# A nanobody against a Campylobacterales helix-turn-helix regulator

The surface this nanobody covers belongs to a helix-turn-helix transcriptional regulator from Campylobacterales. It takes in the first helix, the following turn, the start of the next helix and a patch near the C terminus. Every structure and binding effect here is predicted from modelled interfaces, not measured.

Target: MEAYQKIKMIRKILGLSQEEFASKIGMKQRNYSYLENGQYELSYRVLRSIIETYDVNLCWFWYGKGEMFCK

Starting nanobody: QVQLVESGGGLAQAGGSLRLSCAASGRTDDDDVMAWFRQPPGKEREFVAAGIFSEGLTYYADSVKGRFTISRDNAKNTVYLQMNSLKPEDTAVYYCAAILSDSYSSPESRYYWGQGTQVTVSS

In silico complex, binder last:
């Protein structure tokens, strides 16, 4: 899975709309939609915000090791 | 809304296989998440597997990777969980779930659950 596909899976498993997911990380829905569809590169700053906001496991995100979310 | 009915549970020996089915009725979209959860005896419900079949994306809990496979038959509107190399720790009630993120309802009401099917794995 590409990074943008992993972000889409995170959002959908959480049951959040694009607008809901984006608002919690300080993004407008339109800009988030471009990110989730792979239409521009994922910045470190945005990735950090996603990981911290939703408790995403970095080892899973980068290496596919462990669970999607931190316990 | 969405109704989910699981079947295919039962008793298996360690190392054996079972195939669970989840029949979905009502409104489902190819873009929704279809998932399996399980609740082991005396434990909280835990994630097993999920798929976004329109995107060909799947995600598995670490404990089942390489042993379990989630799939779908669109012609029958049925989601499967193929469980191979079963272990006693796989003993649980297995629940099918649909997660509809584009619903107008609150996030908590976007999860639709089946009633569950018991899987018991003996040593």
């Amino acid at each position: 899975m590409e990074a943008y596909q992993k972000i889409k899976m995170i959002r959908k498993i959480l049951g959040l709309s694009q607008e809901e997911f984006a608002s919690k990380i300080g993004m407008k829905q339109r800009n988030y939609s471009y990110l989730e569809n792979g239409q521009y590169e994922l910045s470190y700053r945005v990735l950090r915000s996603i990981i911290e906001t939703y408790d995403v496991n970095l080892c899973w995100f980068w290496y596919g090791k462990g669970e999607m979310f931190c316990k | 809304q969405v109704q989910l009915v699981e079947s295919g549970g039962g008793l298996a020996q360690a190392g054996g296989s079972l195939r669970l089915s989840c029949a979905a009725s009502g409104r489902t979209d190819d873009d929704d998440v279809m998932a399996w959860f399980r609740q082991p005896p005396g434990k909280e419900r835990e994630f097993v597997a999920a798929g976004i079949f329109s995107e060909g994306l799947t995600y598995y809990a670490d404990s089942v990777k390489g042993r379990f496979t989630i799939s779908r038959d669109n012609a029958k509107n049925t989601v499967y969980l193929q469980m191979n190399s079963l272990k006693p720790e796989d003993t649980a009630v297995y629940y099918c779930a649909a997660i509809l993120s584009d619903s107008y309802s609150s996030p908590e009401s976007r999860y639709y659950w089946g009633q569950g099917t018991q899987v018991t794995v003996s040593s």

Numbering runs sequentially along each chain, with no antibody scheme. Mutated residues are always the nanobody's, and the residues they touch are the target's. Each candidate is built on and compared with the baseline, the best design so far.

## Around the turn after the first helix

The first candidate combines Ala50→Val in CDR2 with Tyr111→Arg in CDR3. Ala50 grazes Ile13, while Tyr111 hydrogen-bonds to that residue's backbone. The pair seems to diminish predicted affinity greatly. No reliable pose emerges, so either change could be responsible.

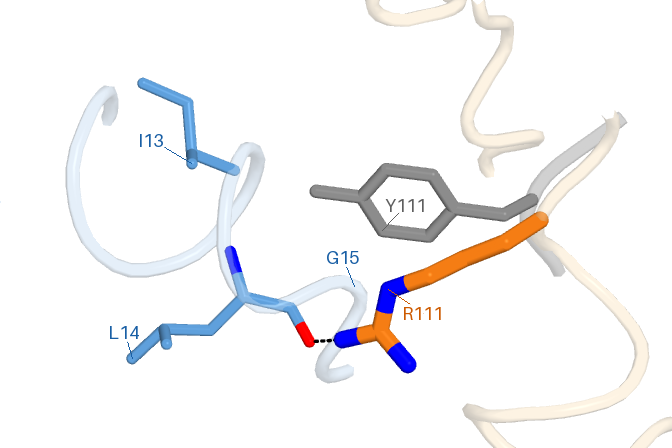
Tyr111→Arg near target Ile13, Leu14 and Gly15, with the old side chain gray, the new one orange and target residues blue. Here and below, any dashes link polar atoms that lie close in one sampled model; the text goes by what most predictions agree on, which may be fewer bonds.

Ser101→Lys and Pro107→Val alter CDR3, where the serine rests on Gly15 and the proline brushes Gly15 and Leu16. In predicted binding, this variant is badly impaired. Its placement is uncertain; lysine may fit poorly near the target's Arg11 and Lys12, or losing proline may loosen the loop.

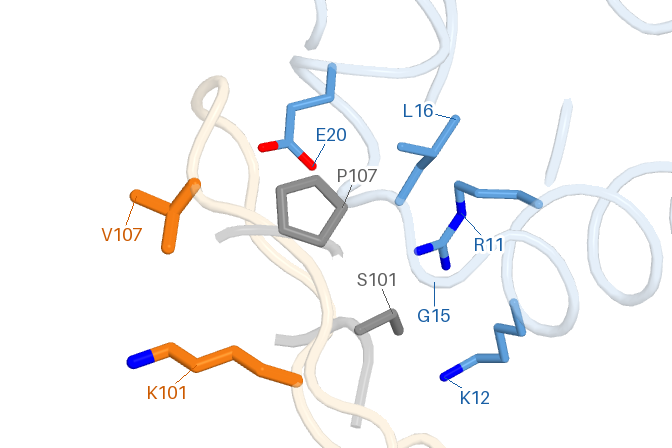
Ser101→Lys and Pro107→Val, laid onto the earlier pose beside target Arg11, Lys12, Gly15 and Leu16.

Next come Leu57→Val, at a CDR2 residue lying against Met1 and Gln5, and Ser101→Thr, at the Gly15 contact. Here the computed binding is stronger than the baseline's. Val57 keeps the same partners, while Thr101 hydrogen-bonds to Arg11, bonds through its backbone to Lys12 and packs against Gly15 and Leu16. The nanobody's Asp102 gains a backbone pairing with Gln18, although its Arg110 lets go of Gly15 and Glu20. Threonine's extra methyl may seat the loop better, but the mutations are not separated. Both enter the baseline.

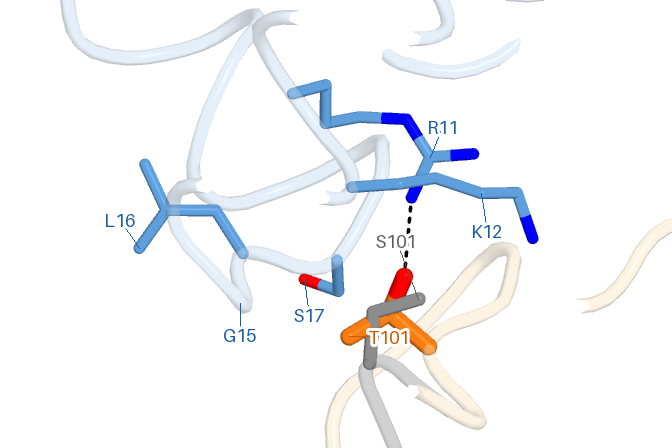
Ser101→Thr among target Arg11, Lys12, Gly15 and Leu16.

## The first helix, the C-terminal patch and CDR3

Val33→Ala shortens a CDR1 residue touching Lys12. It comes with Tyr59→Phe, whose tyrosine sits against Met9, Trp60 and Met68 and hydrogen-bonds to Glu67 and the Met68 backbone. Against the baseline, this variant is expected to bind far more weakly. It finds no dependable pose. Phenylalanine lacks the hydroxyl, a plausible cause, though the alanine confounds the comparison.

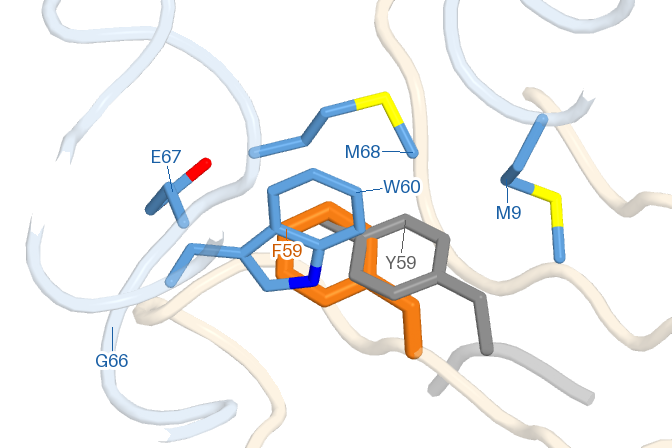
Tyr59→Phe beside target Met9, Trp60, Glu67 and Met68.

Thr101→Ser removes the methyl at the turn, and Ser103→Asp replaces a residue that pairs its backbone with Gln18 and Glu19 and also bonds to Gln18. Together they appear to cut modelled affinity sharply. Ser101 bonds only to Lys12, Asp103 merely skims Ser17 and Gln18, and the nanobody's Asp102 and Tyr104 lose contacts too. This stretch of CDR3 seems to release as a unit.

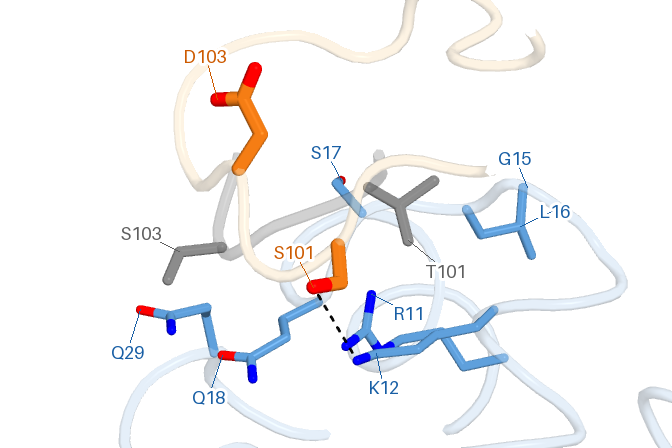
Ser103→Asp and Thr101→Ser near target Arg11, Lys12, Ser17 and Gln18.

Asp31→Glu lengthens a residue whose backbone bonds to Lys12, while Ile99→Leu reshapes one lying on Lys12 and Ile13. Predicted binding is much poorer. With no trustworthy pose, there are no contacts to explain why such conservative changes cost so much.

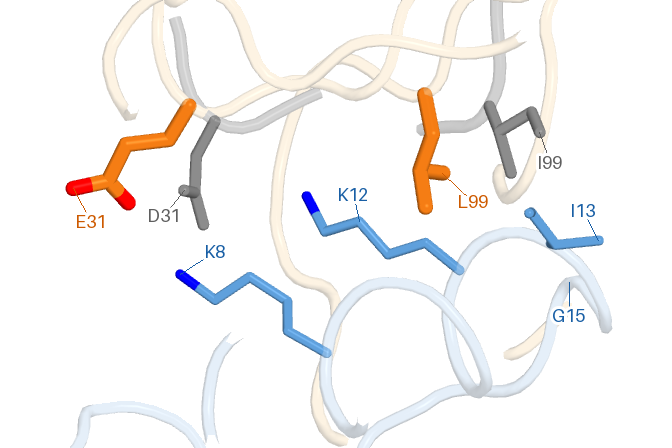
Ile99→Leu and Asp31→Glu around target Lys8, Lys12 and Ile13.

Asp32→Tyr changes a residue only just reaching Lys12, and Tyr104→Lys replaces a ring that lies on Glu19 and Gln29 and hydrogen-bonds to the latter. The resulting binding is computed to be far weaker than the baseline's. Neither new residue holds a contact, and CDR3 loses its backbone pairing with Gln18. The tyrosine may help pin the loop down.

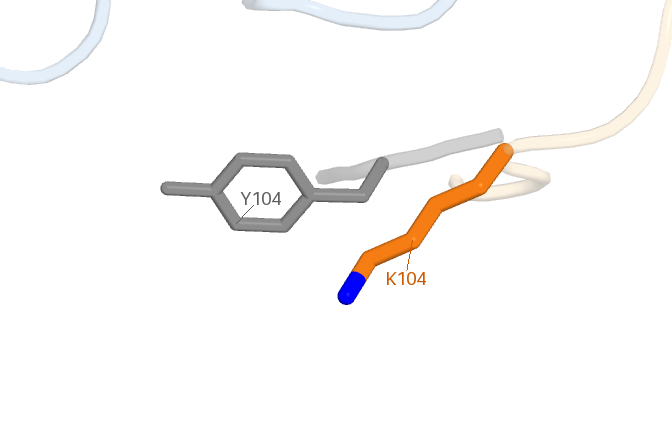
Tyr104→Lys, with the old binder laid onto the new pose and no target residue close enough to draw.

Tyr59→Asn shrinks the residue spanning Met9, Trp60, Glu67 and Met68; Asp102→Glu lengthens one whose backbone pairs with Gln18. Set beside the baseline, this candidate is predicted to bind much less tightly. Its position on the target is unresolved. Asparagine is polar but may be too short to reach across the patch.

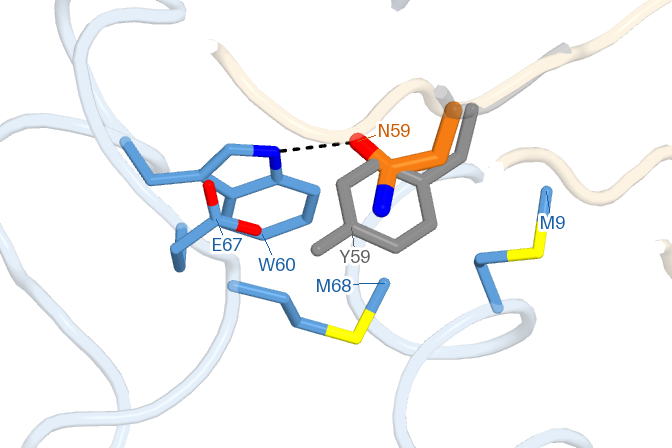
Tyr59→Asn facing target Met9, Trp60, Glu67 and Met68.

Asp102→Tyr revisits the Gln18 backbone contact, together with Ser105→Asn, whose serine bonds to Glu20. These seem to lower predicted affinity steeply. No convincing complex forms, perhaps because larger side chains disturb the loop's shape.

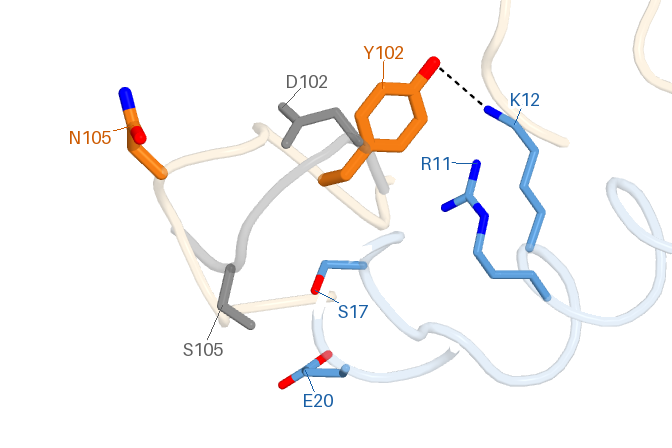
Asp102→Tyr and Ser105→Asn near target Arg11, Lys12, Ser17 and Glu20.

Tyr59→Leu and Tyr111→Ser replace tyrosines that bond to the backbones of Met68 and Ile13, respectively. Modelled binding is severely impaired. The nanobody has no settled pose, possibly because leucine cannot make such a bond and serine has little reach.

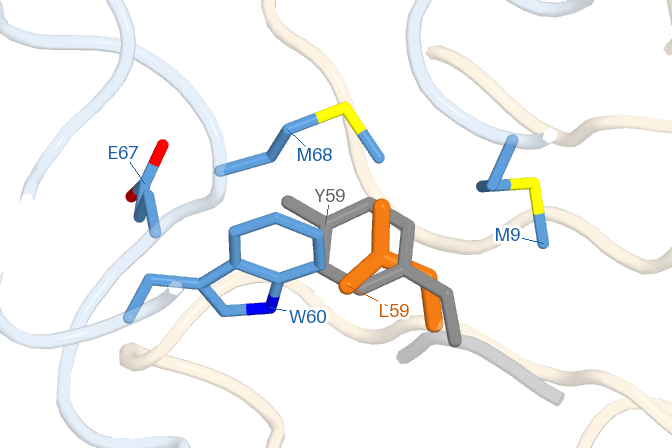
Tyr59→Leu against target Met9, Trp60, Glu67 and Met68.

Thr101→Ser, at the Arg11-to-Leu16 contact, now accompanies Asp102→Glu, at the Gln18 pairing. This candidate's expected binding falls far below the baseline's. Ser101 again holds only Lys12, Glu102 just grazes Arg11 and Gln18, and the nanobody's Ser103 loses its bonds to Gln18 and Glu19. Backbone contacts apparently depend on the side chains that shape the loop.

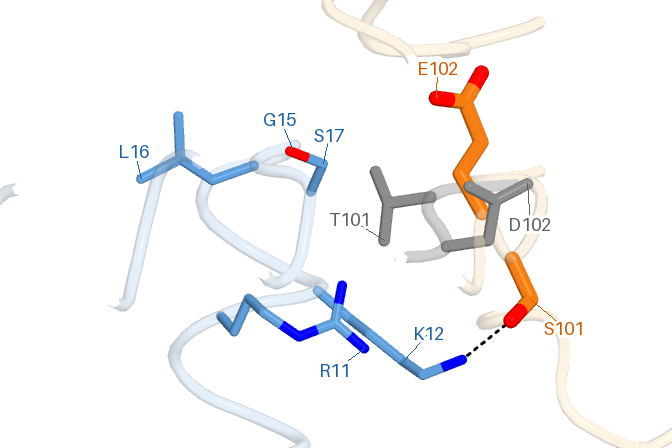
Thr101→Ser and Asp102→Glu beside target Arg11, Lys12, Gly15 and Leu16.

## CDR1 and CDR2 along the first helix

Asp31→Tyr alters the residue whose backbone bonds to Lys12, and Ile52→Phe enlarges one packed on Lys8 and Met9. Compared with the baseline, the variant is predicted to bind far more loosely. Tyr31 makes no lasting contact, Phe52 lies on Met9, Lys12 and Ile13, and the pose shifts, taking the nanobody's Tyr59 off Met9. Added bulk may be displacing the nanobody.

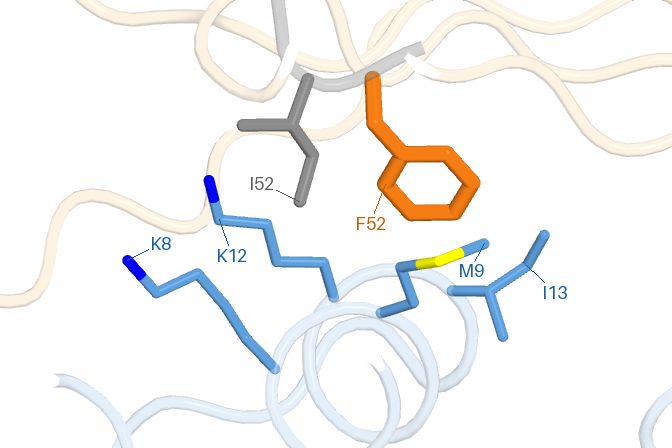
Ile52→Phe over target Lys8, Met9, Lys12 and Ile13.

Val33→Leu extends the side chain touching Lys12, and Val57→Gln puts an amide where valine meets Met1 and Gln5. They seem to reduce computed affinity heavily. Leu33 adds Ile13 and Gln57 keeps its partners, but the nanobody's Glu55 loses Gln5 and its Asp102 loses Gln18. Longer side chains may prop the interface slightly apart.

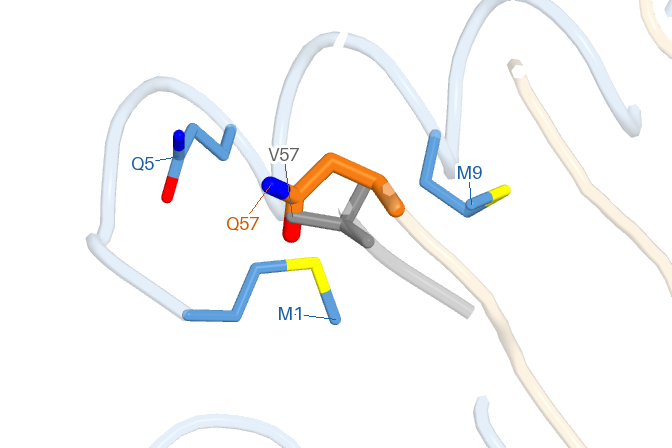
Val57→Gln beside target Met1, Gln5 and Met9.

Asp32→Gly removes a side chain at the edge of Lys12; Glu55→Asp shortens one that bonds to Gln5 and forms a salt bridge with Lys8. Predicted binding is greatly impaired. Gly32 still skims Lys12 and Asp55 retains the salt bridge, but misses Gln5, presumably for lack of reach. CDR3 also releases Arg11 and its Gln18 pairing, which the local changes do not readily explain.

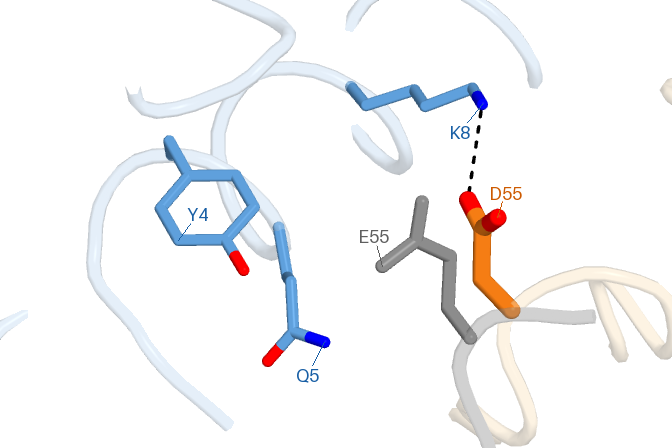
Glu55→Asp near target Tyr4, Gln5 and Lys8.

Glu55→Asp, at the Gln5 and Lys8 contact, is then paired with Thr101→Ser at the turn. Binding here is modelled as much weaker than the baseline's. Asp55 again holds Lys8 without Gln5, Ser101 bonds only to Lys12, and the Gln18 pairing disappears. That loss accompanies every return to serine, suggesting the methyl helps position CDR3.

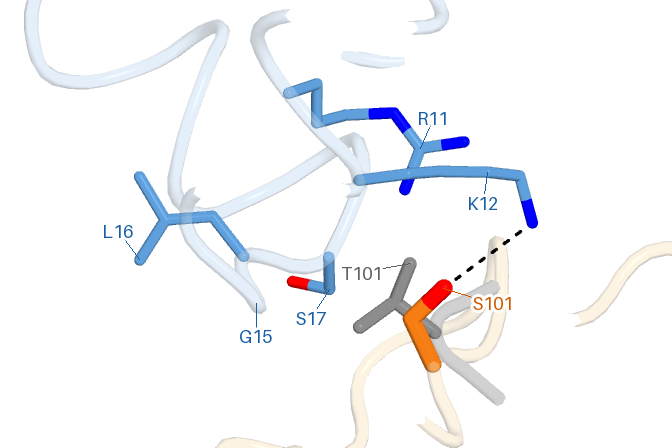
Thr101→Ser at target Arg11, Lys12, Gly15 and Leu16.

## The flanks and centre of the interface

Tyr59→Glu changes the residue covering Met9, Trp60, Glu67 and Met68, while Tyr104→His changes the ring on Glu19 and Gln29. Relative to the baseline, the variant is expected to bind more weakly. A pose persists: Glu59 packs on Met1, Met9, Trp60 and Met68 and hydrogen-bonds to Trp60, while His104 makes no stable contact. Unlike phenylalanine, asparagine or leucine, glutamate combines reach with a polar tip, which may let it partly stand in for tyrosine.

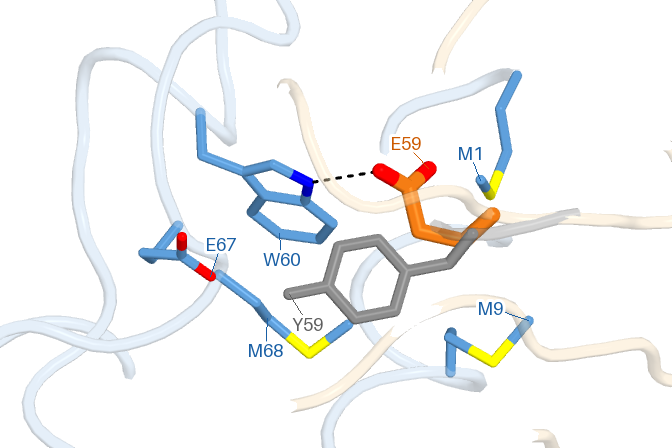
Tyr59→Glu among target Met1, Met9, Trp60, Glu67 and Met68.

Ala50→Leu enlarges a residue lightly touching Met9 and Ile13, and Ser105→His replaces the serine bonded to Glu20. The pair seems to diminish predicted affinity. Leu50 packs on both hydrophobic residues, but His105 has no persistent partner and CDR3 loses its Gln18 pairing. The added packing apparently does not make up for this.

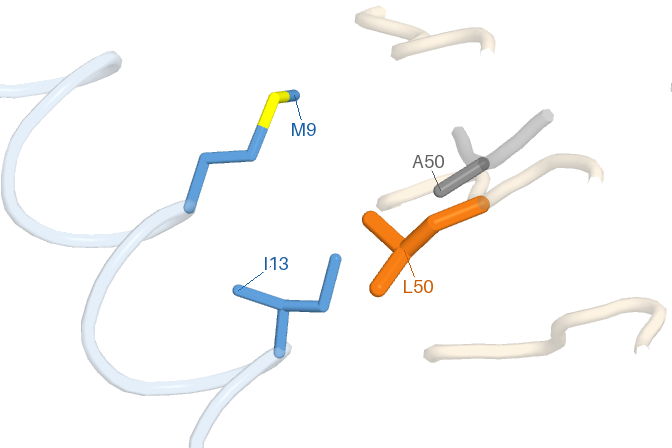
Ala50→Leu against target Met9 and Ile13.

Val33→Ala, at the Lys12 contact, comes with Arg110→Gly, whose arginine has no steady partner in the baseline. In predicted binding, this variant is greatly improved. Ala33 still touches Lys12 and Gly110 holds no contact, but the nanobody's Asp31 gains a salt bridge to Lys12, Ile52 packs on that lysine and Ala50 packs on Ile13. Less bulk may let the helix settle closer, though neither mutation can be credited alone. Both are kept. Since alanine is tolerated here, Tyr59→Phe becomes the likelier cause of that earlier pair's loss.

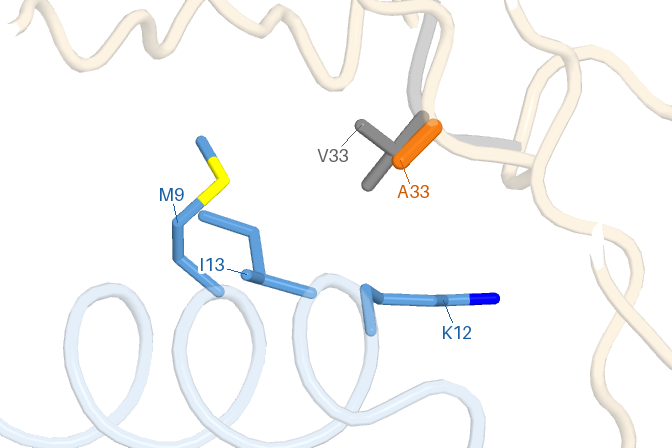
Val33→Ala beside target Met9, Lys12 and Ile13.

## What this surface wants

This last candidate is the best overall, carrying Val33→Ala, Leu57→Val, Ser101→Thr and Arg110→Gly. Its interface is modelled with confidence, and its predicted binding is far stronger than the starting nanobody's.

Final nanobody: QVQLVESGGGLAQAGGSLRLSCAASGRTDDDDAMAWFRQPPGKEREFVAAGIFSEGVTYYADSVKGRFTISRDNAKNTVYLQMNSLKPEDTAVYYCAAILTDSYSSPESGYYWGQGTQVTVSS

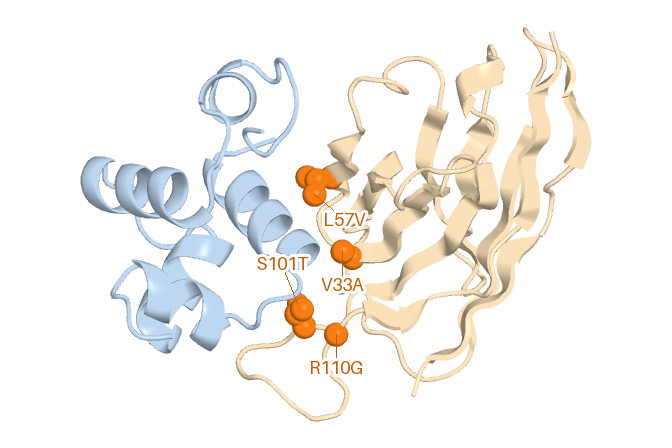
The final complex, with the target pale blue, the nanobody pale orange and side chains that differ from the start as orange spheres.

Along the target's first helix, the predictions favor acidic partners for Lys8 and Lys12: the nanobody's Asp31, and a Glu55 long enough to reach Gln5 too. They favor compact hydrophobic side chains around these, namely Ala33, Ala50, Ile52, Val57 and Ile99. The nanobody's Tyr59 supplies both packing and a polar tip to the Met9, Trp60 and Met68 patch, while its Tyr111 reaches the Ile13 backbone.

In CDR3, they favor threonine at 101 against the turn, followed by Asp102, Ser103, Tyr104 and Ser105, which hold the target's Gln18, Glu19, Glu20 and Gln29. Position 110 needs no side chain in the final design. Because mutations came in pairs, these preferences are inferences. The predictions weigh against adding bulk over the first helix, replacing the contacting tyrosines, or loosening CDR3's backbone pairing with Gln18.